Interviewer: The target is a bacterial HEPN domain-containing protein.

Target sequence: MNEDYGNDLSDYRLNKVKSLADEAKLLFDNRRYDGSVNRSYYAIFSAIRSLLSLLGLDSRKHSGVISYFDRYFVRSGIFDREFSSIAHNSFDVRQASDYQDFYVISEAQAQTQLEHCMKFISEAEEKRSLLLRGEIKLPNVE

Starting minibinder sequence: MRRDGRGSDERRRAIRAWFRSALQALQEIIRRIRLRNDDRFSDRAEEIENRAATAILRRMARLLRR

Predicted structure:
């Protein structure tokens, strides 16, 4: 575990999350639902990576990133199970939107994904703050 | 105490400021790429950004240890 820059990387990724969430909203407001879903997913993904930076963990695979989130942040009780469902669903919707040629994202689907994204990143920001202040114990990575 | 401690603190602040500027520039470049490809932002672009940000921060950490 390299703590020399993990908090700095976490900060970088959190700033990226905010930019991605703003883009998701902008694209949604302009009826660009595929793009909105894409950005909503990457906001969640980057929020998870921001948390994992505090533990010195990363994965090249998106599924690995979400698996680490489940293992260290959901199984520990820091995040409710709902947030695992949000992360997995967001990944699935983005995969369908990006890689199935005739898949169409409805306004309702994009709105749901944007709402889930906003809920997720709000919780991630709050929990990250508590972890950095020591009010919640960092998960143990063995 | 201002002399020796102040010089070291100024050096550390300058290093951090310089790398923060580099990271901000990286984020802006990637943001511009995202806006031009508004429908799909690829896993490859994400990985390239991740490698670049990590390399920048690793170098900063090394310099701060000196």
């Amino acid at each position: 575990m390299n703590e020399d820059y993990g908090n700095d990387l976490s900060d970088y990724r959190l700033n990226k999350v905010k930019s991605l969430a703003d883009e998701a909203k902008l694209l949604f407001d302009n009826r660009r639902y595929d793009g909105s879903v894409n950005r909503s997913y990457y906001a969640i993904f980057s929020a998870i990576r921001s948390l994992l930076s505090l533990l010195g963990l990363d994965s090249r695979k998106h599924s690995g990133v979400i698996s680490y989130f489940d293992r260290y942040f959901v199984r520990s009780g820091i995040f409710d199970r709902e947030f695992s469902s949000i992360a997995h669903n967001s990944f699935d919707v983005r995969q369908a939107s990006d890689y199935q040629d005739f898949y169409v994202i409805s306004e309702a689907q994009a709105q749901t994904q944007l709402e889930h994204c906003m809920k997720f990143i709000s919780e991630a920001e709050e929990k990250r703050s508590l972890l950095l202040r020591g009010e919640i114990k960092l998960p143990n990575v063995e | 105490m201002r002399r020796d401690g102040r010089g070291s603190d100024e050096r550390r602040r300058a290093i951090r400021a310089w790398f923060r500027s580099a990271l901000q520039a990286l984020q802006e470049i990637i943001r511009r790429i995202r806006l031009r490809n508004d429908d799909r932002f690829s896993d490859r672009a994400e990985e390239i950004e991740n490698r670049a940000a990590t390399a920048i921060l690793r170098r900063m950490a090394r310099l701060l240890r000196r």

Designer: All structures and binding changes here are computed predictions, not measurements.

Interviewer: What happens with tryptophan in place of Leu23 and phenylalanine in place of Gln27, in the binder's first helix?

Designer: The mutant ranks far lower, with no reliable placement on the target. Both original residues rest against the target's Tyr12, and Gln27 hydrogen-bonds to its backbone. Two bulky rings may crowd that spot.

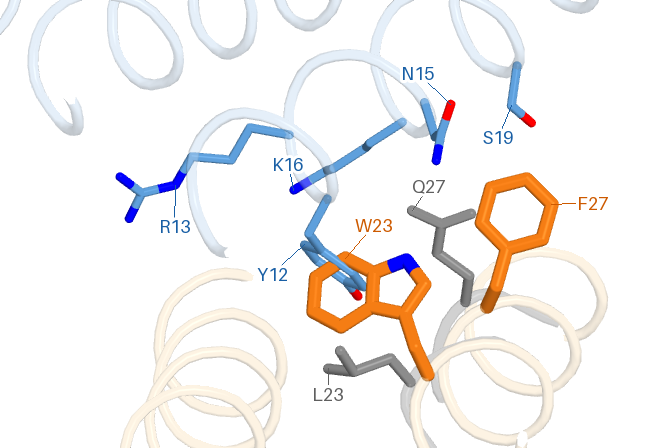
Trp23 and Phe27 overlaid on the earlier pose near target Tyr12 and Lys16, with old side chains gray, new ones orange and target residues blue. Throughout, dashed lines are the polar contacts of just the one model drawn; the text follows the consensus of the predictions, so the two can differ.

Interviewer: And methionine in place of Glu49 with glutamine in place of Arg51, in the second helix?

Designer: The modelled interaction gets much weaker, and the pose is uncertain. Glu49 hydrogen-bonds to the target's Tyr12 and forms a salt bridge with its Lys16. Losing that acid probably outweighs any relief from removing Arg51, which sits near the target's similarly charged Arg60.

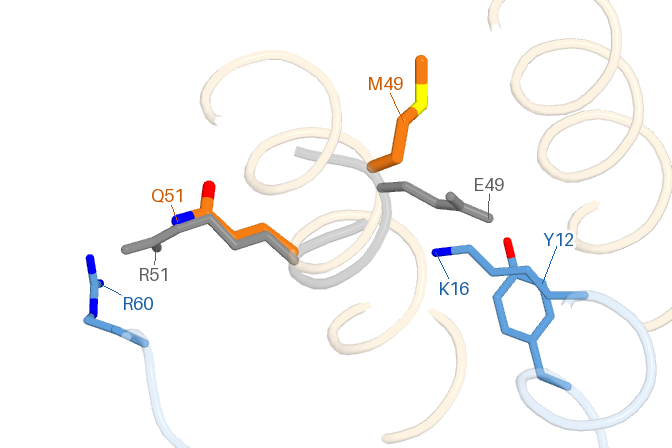
Met49 and Gln51 overlaid on the earlier pose beside target Tyr12, Lys16 and Arg60.

Interviewer: What about phenylalanine in place of both Glu46 and Glu47?

Designer: That ranks lower. The rings both reach the target's Phe45, but Glu46 already packs there while forming salt bridges with the target's Lys16 and Arg49. Extra nonpolar surface seems a poor trade for those charge pairs.

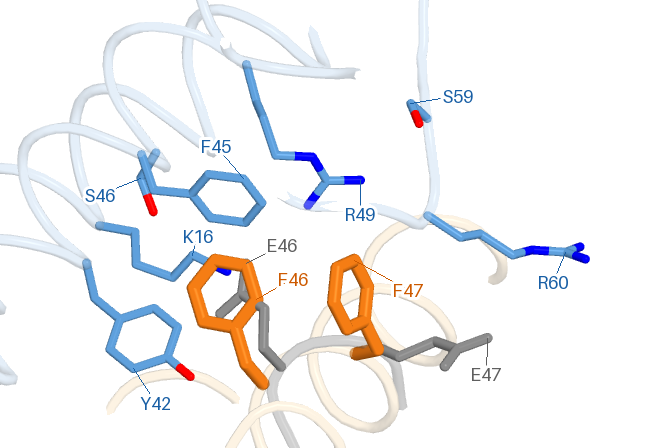
Phe46 and Phe47 with target Lys16, Phe45, Arg49 and Arg60.

Interviewer: Suppose we put histidine in place of Arg40 and methionine in place of Phe41.

Designer: The ranking is essentially unchanged, so we keep the starting design. Neither original residue contacts the target consistently. His40 only grazes it, while Met41 settles against the target's Leu20, Arg39 and Tyr42. The binder's Arg34 loses its own contact with that leucine, which may cancel the gain.

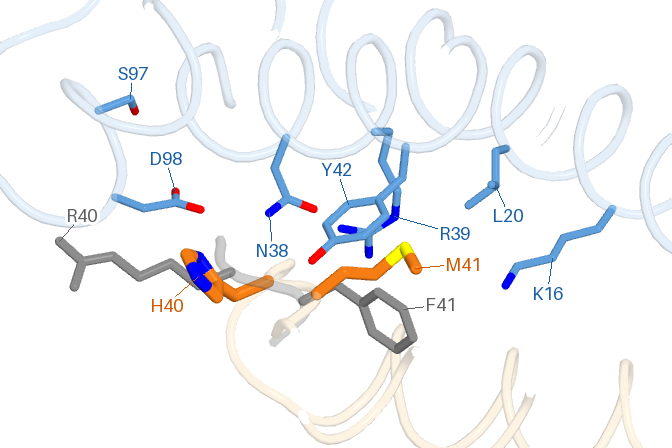
His40 and Met41 near target Leu20, Arg39, Tyr42 and Asp98.

Interviewer: How about leucine in place of Arg31 and tyrosine in place of Arg34?

Designer: It ranks much lower. Position 31 hardly reaches the target either way. Arg34, however, lies against the target's Leu20 and Arg39 and pairs with its Glu23. Tyrosine has no positive charge and merely brushes that arginine, making it the likelier cause.

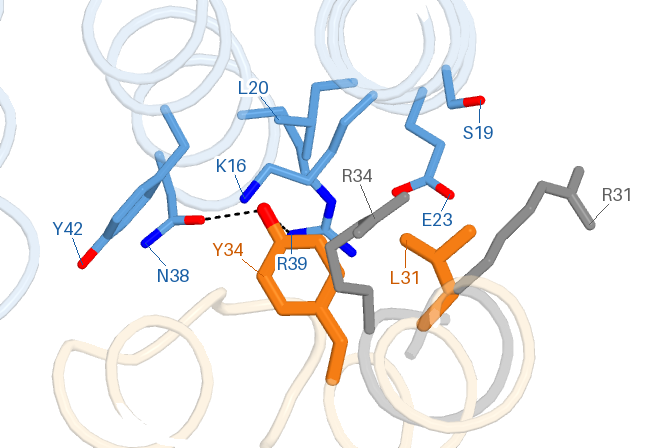
Leu31 and Tyr34 near target Leu20, Glu23 and Arg39.

Interviewer: And isoleucine in place of Leu23, with aspartate in place of Asn37 in the loop?

Designer: The modelled interaction weakens. Ile23 still meets the target's Tyr12, but the binder's Gln27 loses its hydrogen bond there, perhaps because isoleucine's branching shifts the fit. Asp37 also gives up a faint contact with the target's Arg39.

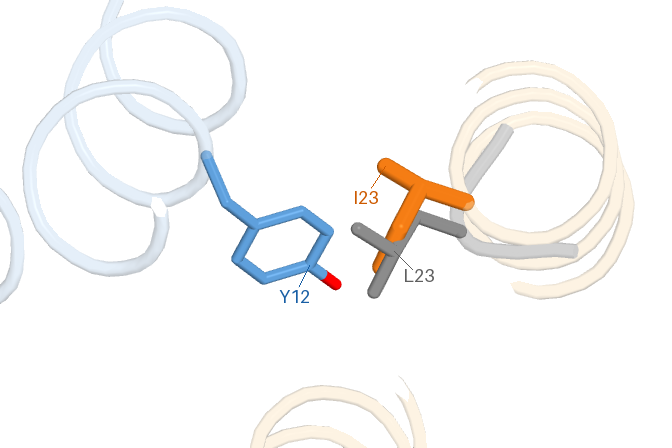
Ile23 beside target Tyr12.

Interviewer: Take tyrosine in place of Leu23, lysine in place of Arg31, glutamate in place of Asp43 and aspartate in place of Glu47.

Designer: The mutant ranks far lower and has no dependable pose. Asp43 bonds to the target's Tyr42 and Arg94, and a longer acid might overshoot them. Position 23 also receives a large ring again. The other two positions are peripheral, but the effects can't be separated.

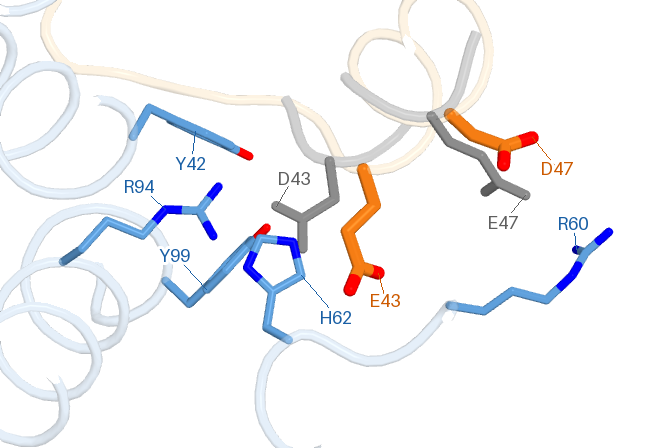
Glu43 and Asp47 overlaid on the earlier pose near target Tyr42, Arg60 and Arg94.

Interviewer: What about threonine in place of Asp39, glutamine in place of Glu46, leucine in place of Glu49 and lysine in place of Leu57?

Designer: Again the modelled interaction is much weaker, with no trustworthy pose. Asp39 only skims the target, but both acids that pair with the target's Lys16 are gone. Lysine also brings a charge to where leucine nestles against the target's Tyr5, Asp8 and Leu9. Either change could be costly.

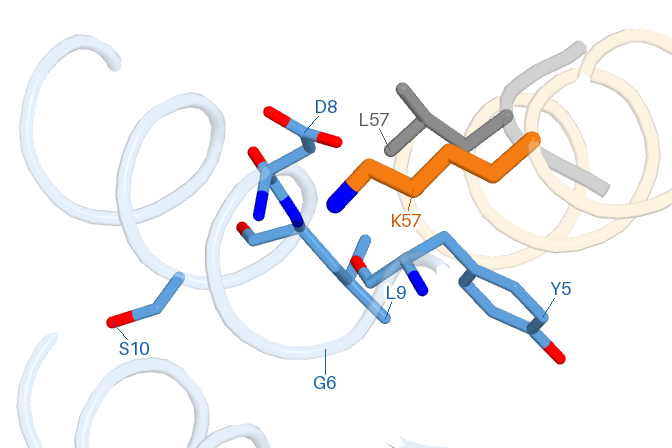
Lys57 overlaid on the earlier pose near target Tyr5, Asp8 and Leu9.

Interviewer: And tyrosine in place of Phe19 with lysine in place of Met60?

Designer: This ranks higher and becomes the best design so far. Met60 simply leans on the target's Asp8, whereas lysine forms a salt bridge with it, taking over from the binder's Arg16. That charge match is a plausible reason, although Tyr19, which has no consistent target contact, could help indirectly.

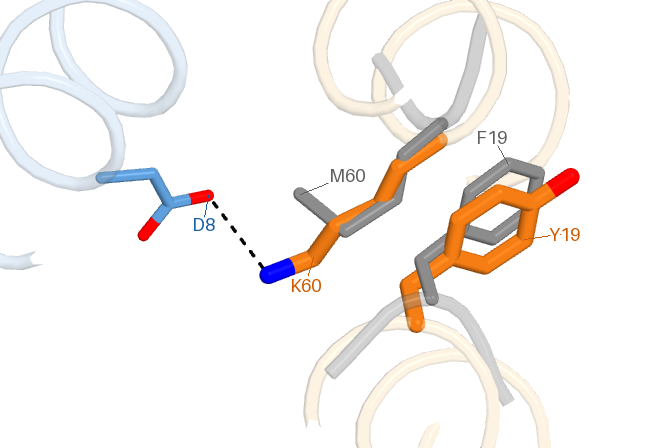
Tyr19 and Lys60, with target Asp8.

Interviewer: From there, what about glutamine in place of Leu23 and lysine in place of Arg34?

Designer: It ranks far lower. Lys34 keeps the salt bridge to the target's Glu23 but loses its Leu20 and Arg39, suggesting that charge alone is insufficient. Gln23 still touches the target's Tyr12, while the binder's Gln27 stops packing against that ring and the target's Lys16.

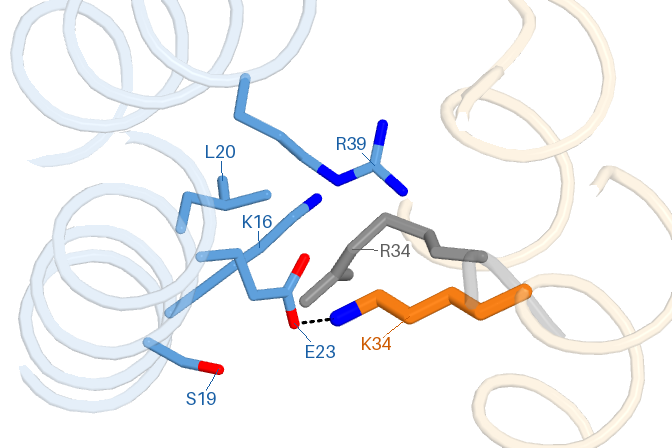
Lys34 near target Leu20, Glu23 and Arg39.

Interviewer: How about alanine in place of Leu35 and threonine in place of Asp39?

Designer: The modelled interaction gets stronger, and both mutations carry forward. Position 35 stays marginal. In the preceding design, Asp39 pairs with the target's Arg39. Threonine instead hydrogen-bonds to the target's Asp98, an acid that aspartate would tend to repel. The binder's Arg40 and Asp43 also gain bonds to the target's Asp101 and His62, respectively, so this region may fit better as a whole.

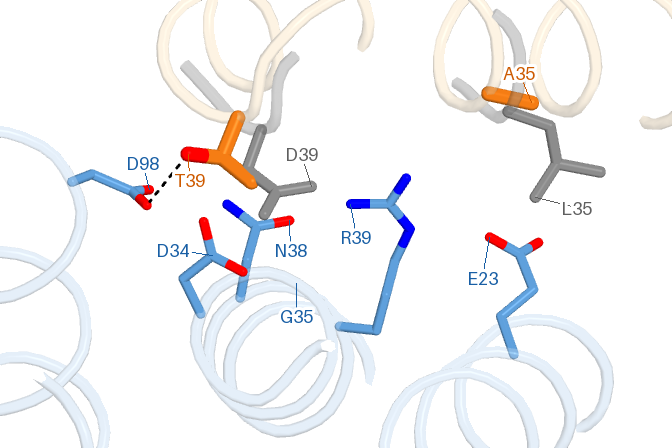
Ala35 and Thr39 near target Asn38, Arg39 and Asp98.

Interviewer: And glutamate in place of Arg31 with alanine in place of Leu57?

Designer: That mutant ranks much lower. Glu31 hydrogen-bonds to the target's Ser19, but puts an acid where arginine lay against the target's Glu23. Ala57 reaches the target's Tyr5 but no longer its Asp8 or Leu9, probably leaving a gap.

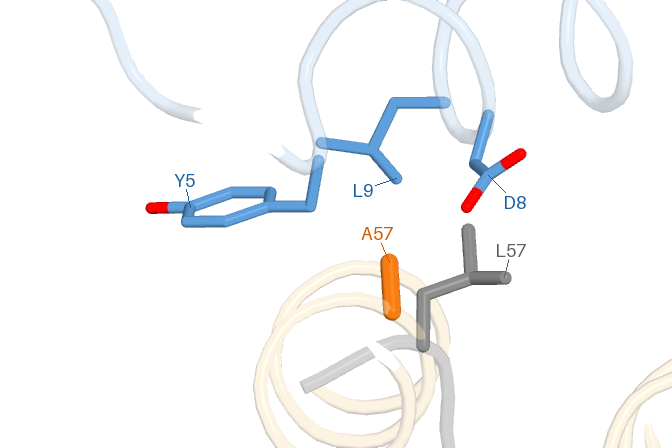
Ala57 near target Tyr5, Asp8 and Leu9.

Interviewer: What does phenylalanine in place of Gln27 do alongside leucine in place of Ala53?

Designer: The modelled interaction gets weaker. Phe27 adds the target's Asn15 and Ser19 to glutamine's contacts, and Leu53 extends beyond the target's Tyr12 to its Leu9. Those gains don't explain the drop, though farther away the binder's Arg40 loses the target's Tyr99 and Asp101.

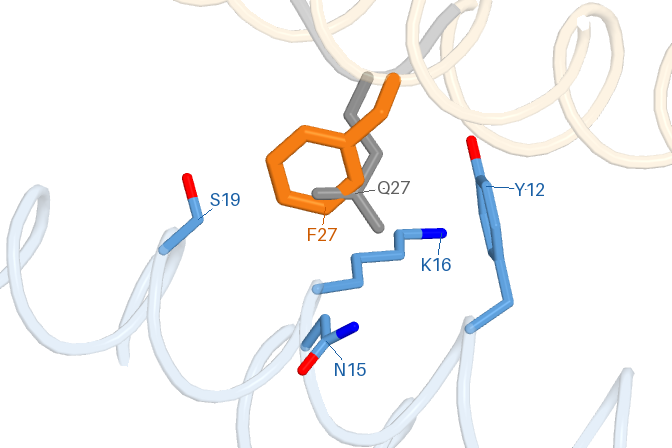
Phe27 with target Tyr12, Asn15, Lys16 and Ser19.

Interviewer: Consider valine in place of Gln27, tyrosine in place of Thr39, histidine in place of Ser42 and tyrosine in place of Leu57.

Designer: It ranks far lower. Val27 scarcely reaches the target's Tyr12, and Tyr39 gives up the target's Asn38 while staying on its Asp98. His42 keeps serine's contacts, and Tyr57 extends leucine's. Valine's short reach or crowding by the rings could be responsible.

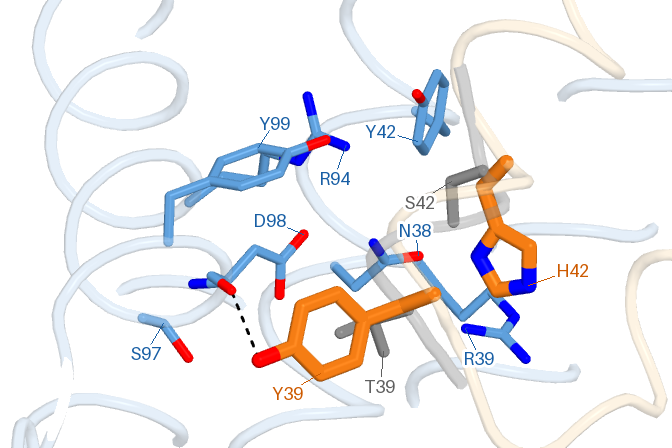
Tyr39 and His42 near target Asn38, Tyr42 and Asp98.

Interviewer: And phenylalanine in place of Gln27 with lysine in place of Thr54?

Designer: The ranking holds about level, so neither is kept. Phe27 spreads along the target's helix as before. Lys54 retains threonine's contact with the target's Leu9 and pairs with its Asp58, but also approaches its Arg13. Attraction and repulsion may offset each other.

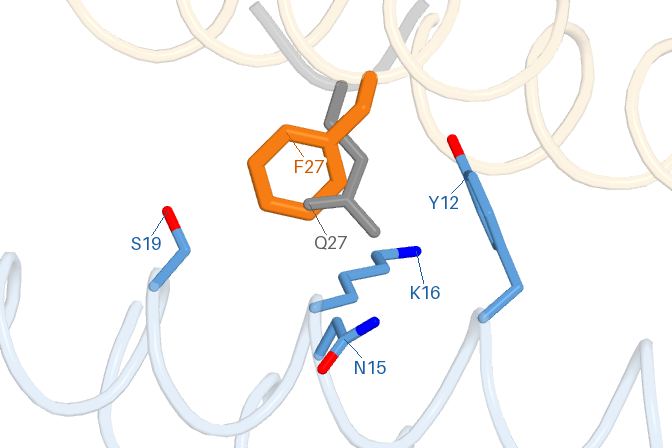
Phe27 beside target Tyr12, Asn15, Lys16 and Ser19.

Interviewer: What about phenylalanine in place of Gln27, alanine in place of Ser42, leucine in place of Ala45 and leucine in place of Ala53?

Designer: This ranks higher, making it the best design so far. Phe27 and Leu53 flank the target's Tyr12, joined by the binder's Leu26. That pair ranked lower by itself, so the difference lies with Ala42, Leu45 or both. Ala42 loses a hydrogen bond to the target's Asn38 but stays against its Tyr42, and Leu45 makes no consistent target contact. Both residues suit helices and may steady the binder, though the contacts can't establish that.

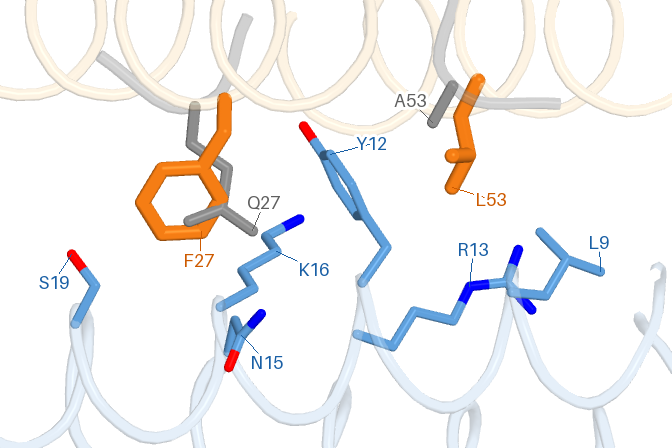
Phe27 and Leu53 with target Leu9, Tyr12, Asn15, Lys16 and Ser19.

Interviewer: And serine in place of Ala42, phenylalanine in place of Glu46, tryptophan in place of Asn50 and lysine in place of Arg58?

Designer: The modelled interaction gets much weaker. Phe46 again sacrifices the salt bridges to the target's Lys16 and Arg49, and Trp50 rests on the target's Arg13 without asparagine's hydrogen bonds. Ser42 hardly meets the target's Tyr42, while Lys58 stays against its Tyr5. The lost polar bonds are the likeliest explanation.

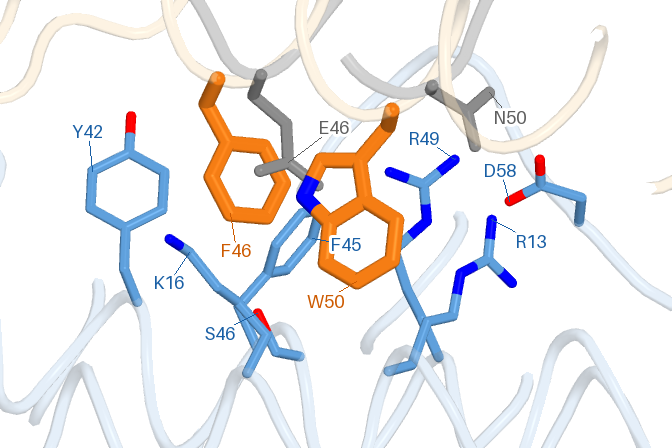
Phe46 and Trp50 near target Arg13, Lys16, Phe45 and Arg49.

Interviewer: Which design comes out best overall?

Designer: The one carrying Tyr19, Phe27, Ala35, Thr39, Ala42, Leu45, Leu53 and Lys60. It ranks far higher than the start, with a confidently predicted interface.

Final sequence: MRRDGRGSDERRRAIRAWYRSALQALFEIIRRIRARNDTRFADRLEEIENRALTAILRRKARLLRR

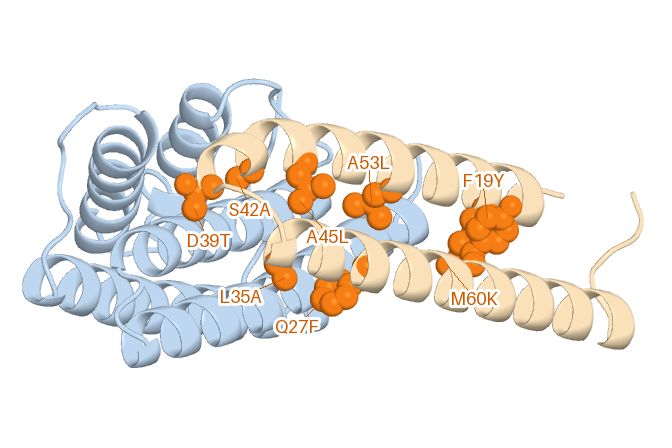
The final complex, with the target pale blue, the binder pale orange and side chains that differ from the start shown as orange spheres.

Interviewer: So what does this target want from a binder?

Designer: The predictions favor nonpolar packing around the target's Tyr12 and Leu9, supplied by binder Leu23, Leu26, Phe27, Leu53 and Leu57. Phe27 and Leu53 come out ahead only in the company of Ala42 and Leu45.

They also favor matched charges. Binder Glu46 and Glu49 meet the target's Lys16, with Glu46 reaching its Arg49 too. Binder Asp43 pairs with the target's Arg94, Arg34 with its Glu23, and Lys60 with its Asp8. Small polar side chains supply hydrogen bonds, from binder Thr39 to the target's Asp98 and from binder Asn50 to its Arg13 and Arg49.

Every mutant that replaces binder Leu23, Arg34 or Leu57, or removes the acid at 46 or 49, ranks lower. Those mutations always come with others, so individual blame is uncertain. Still, the predictions favor leaving these positions alone, and above all not trading the acids' salt bridges for nonpolar bulk.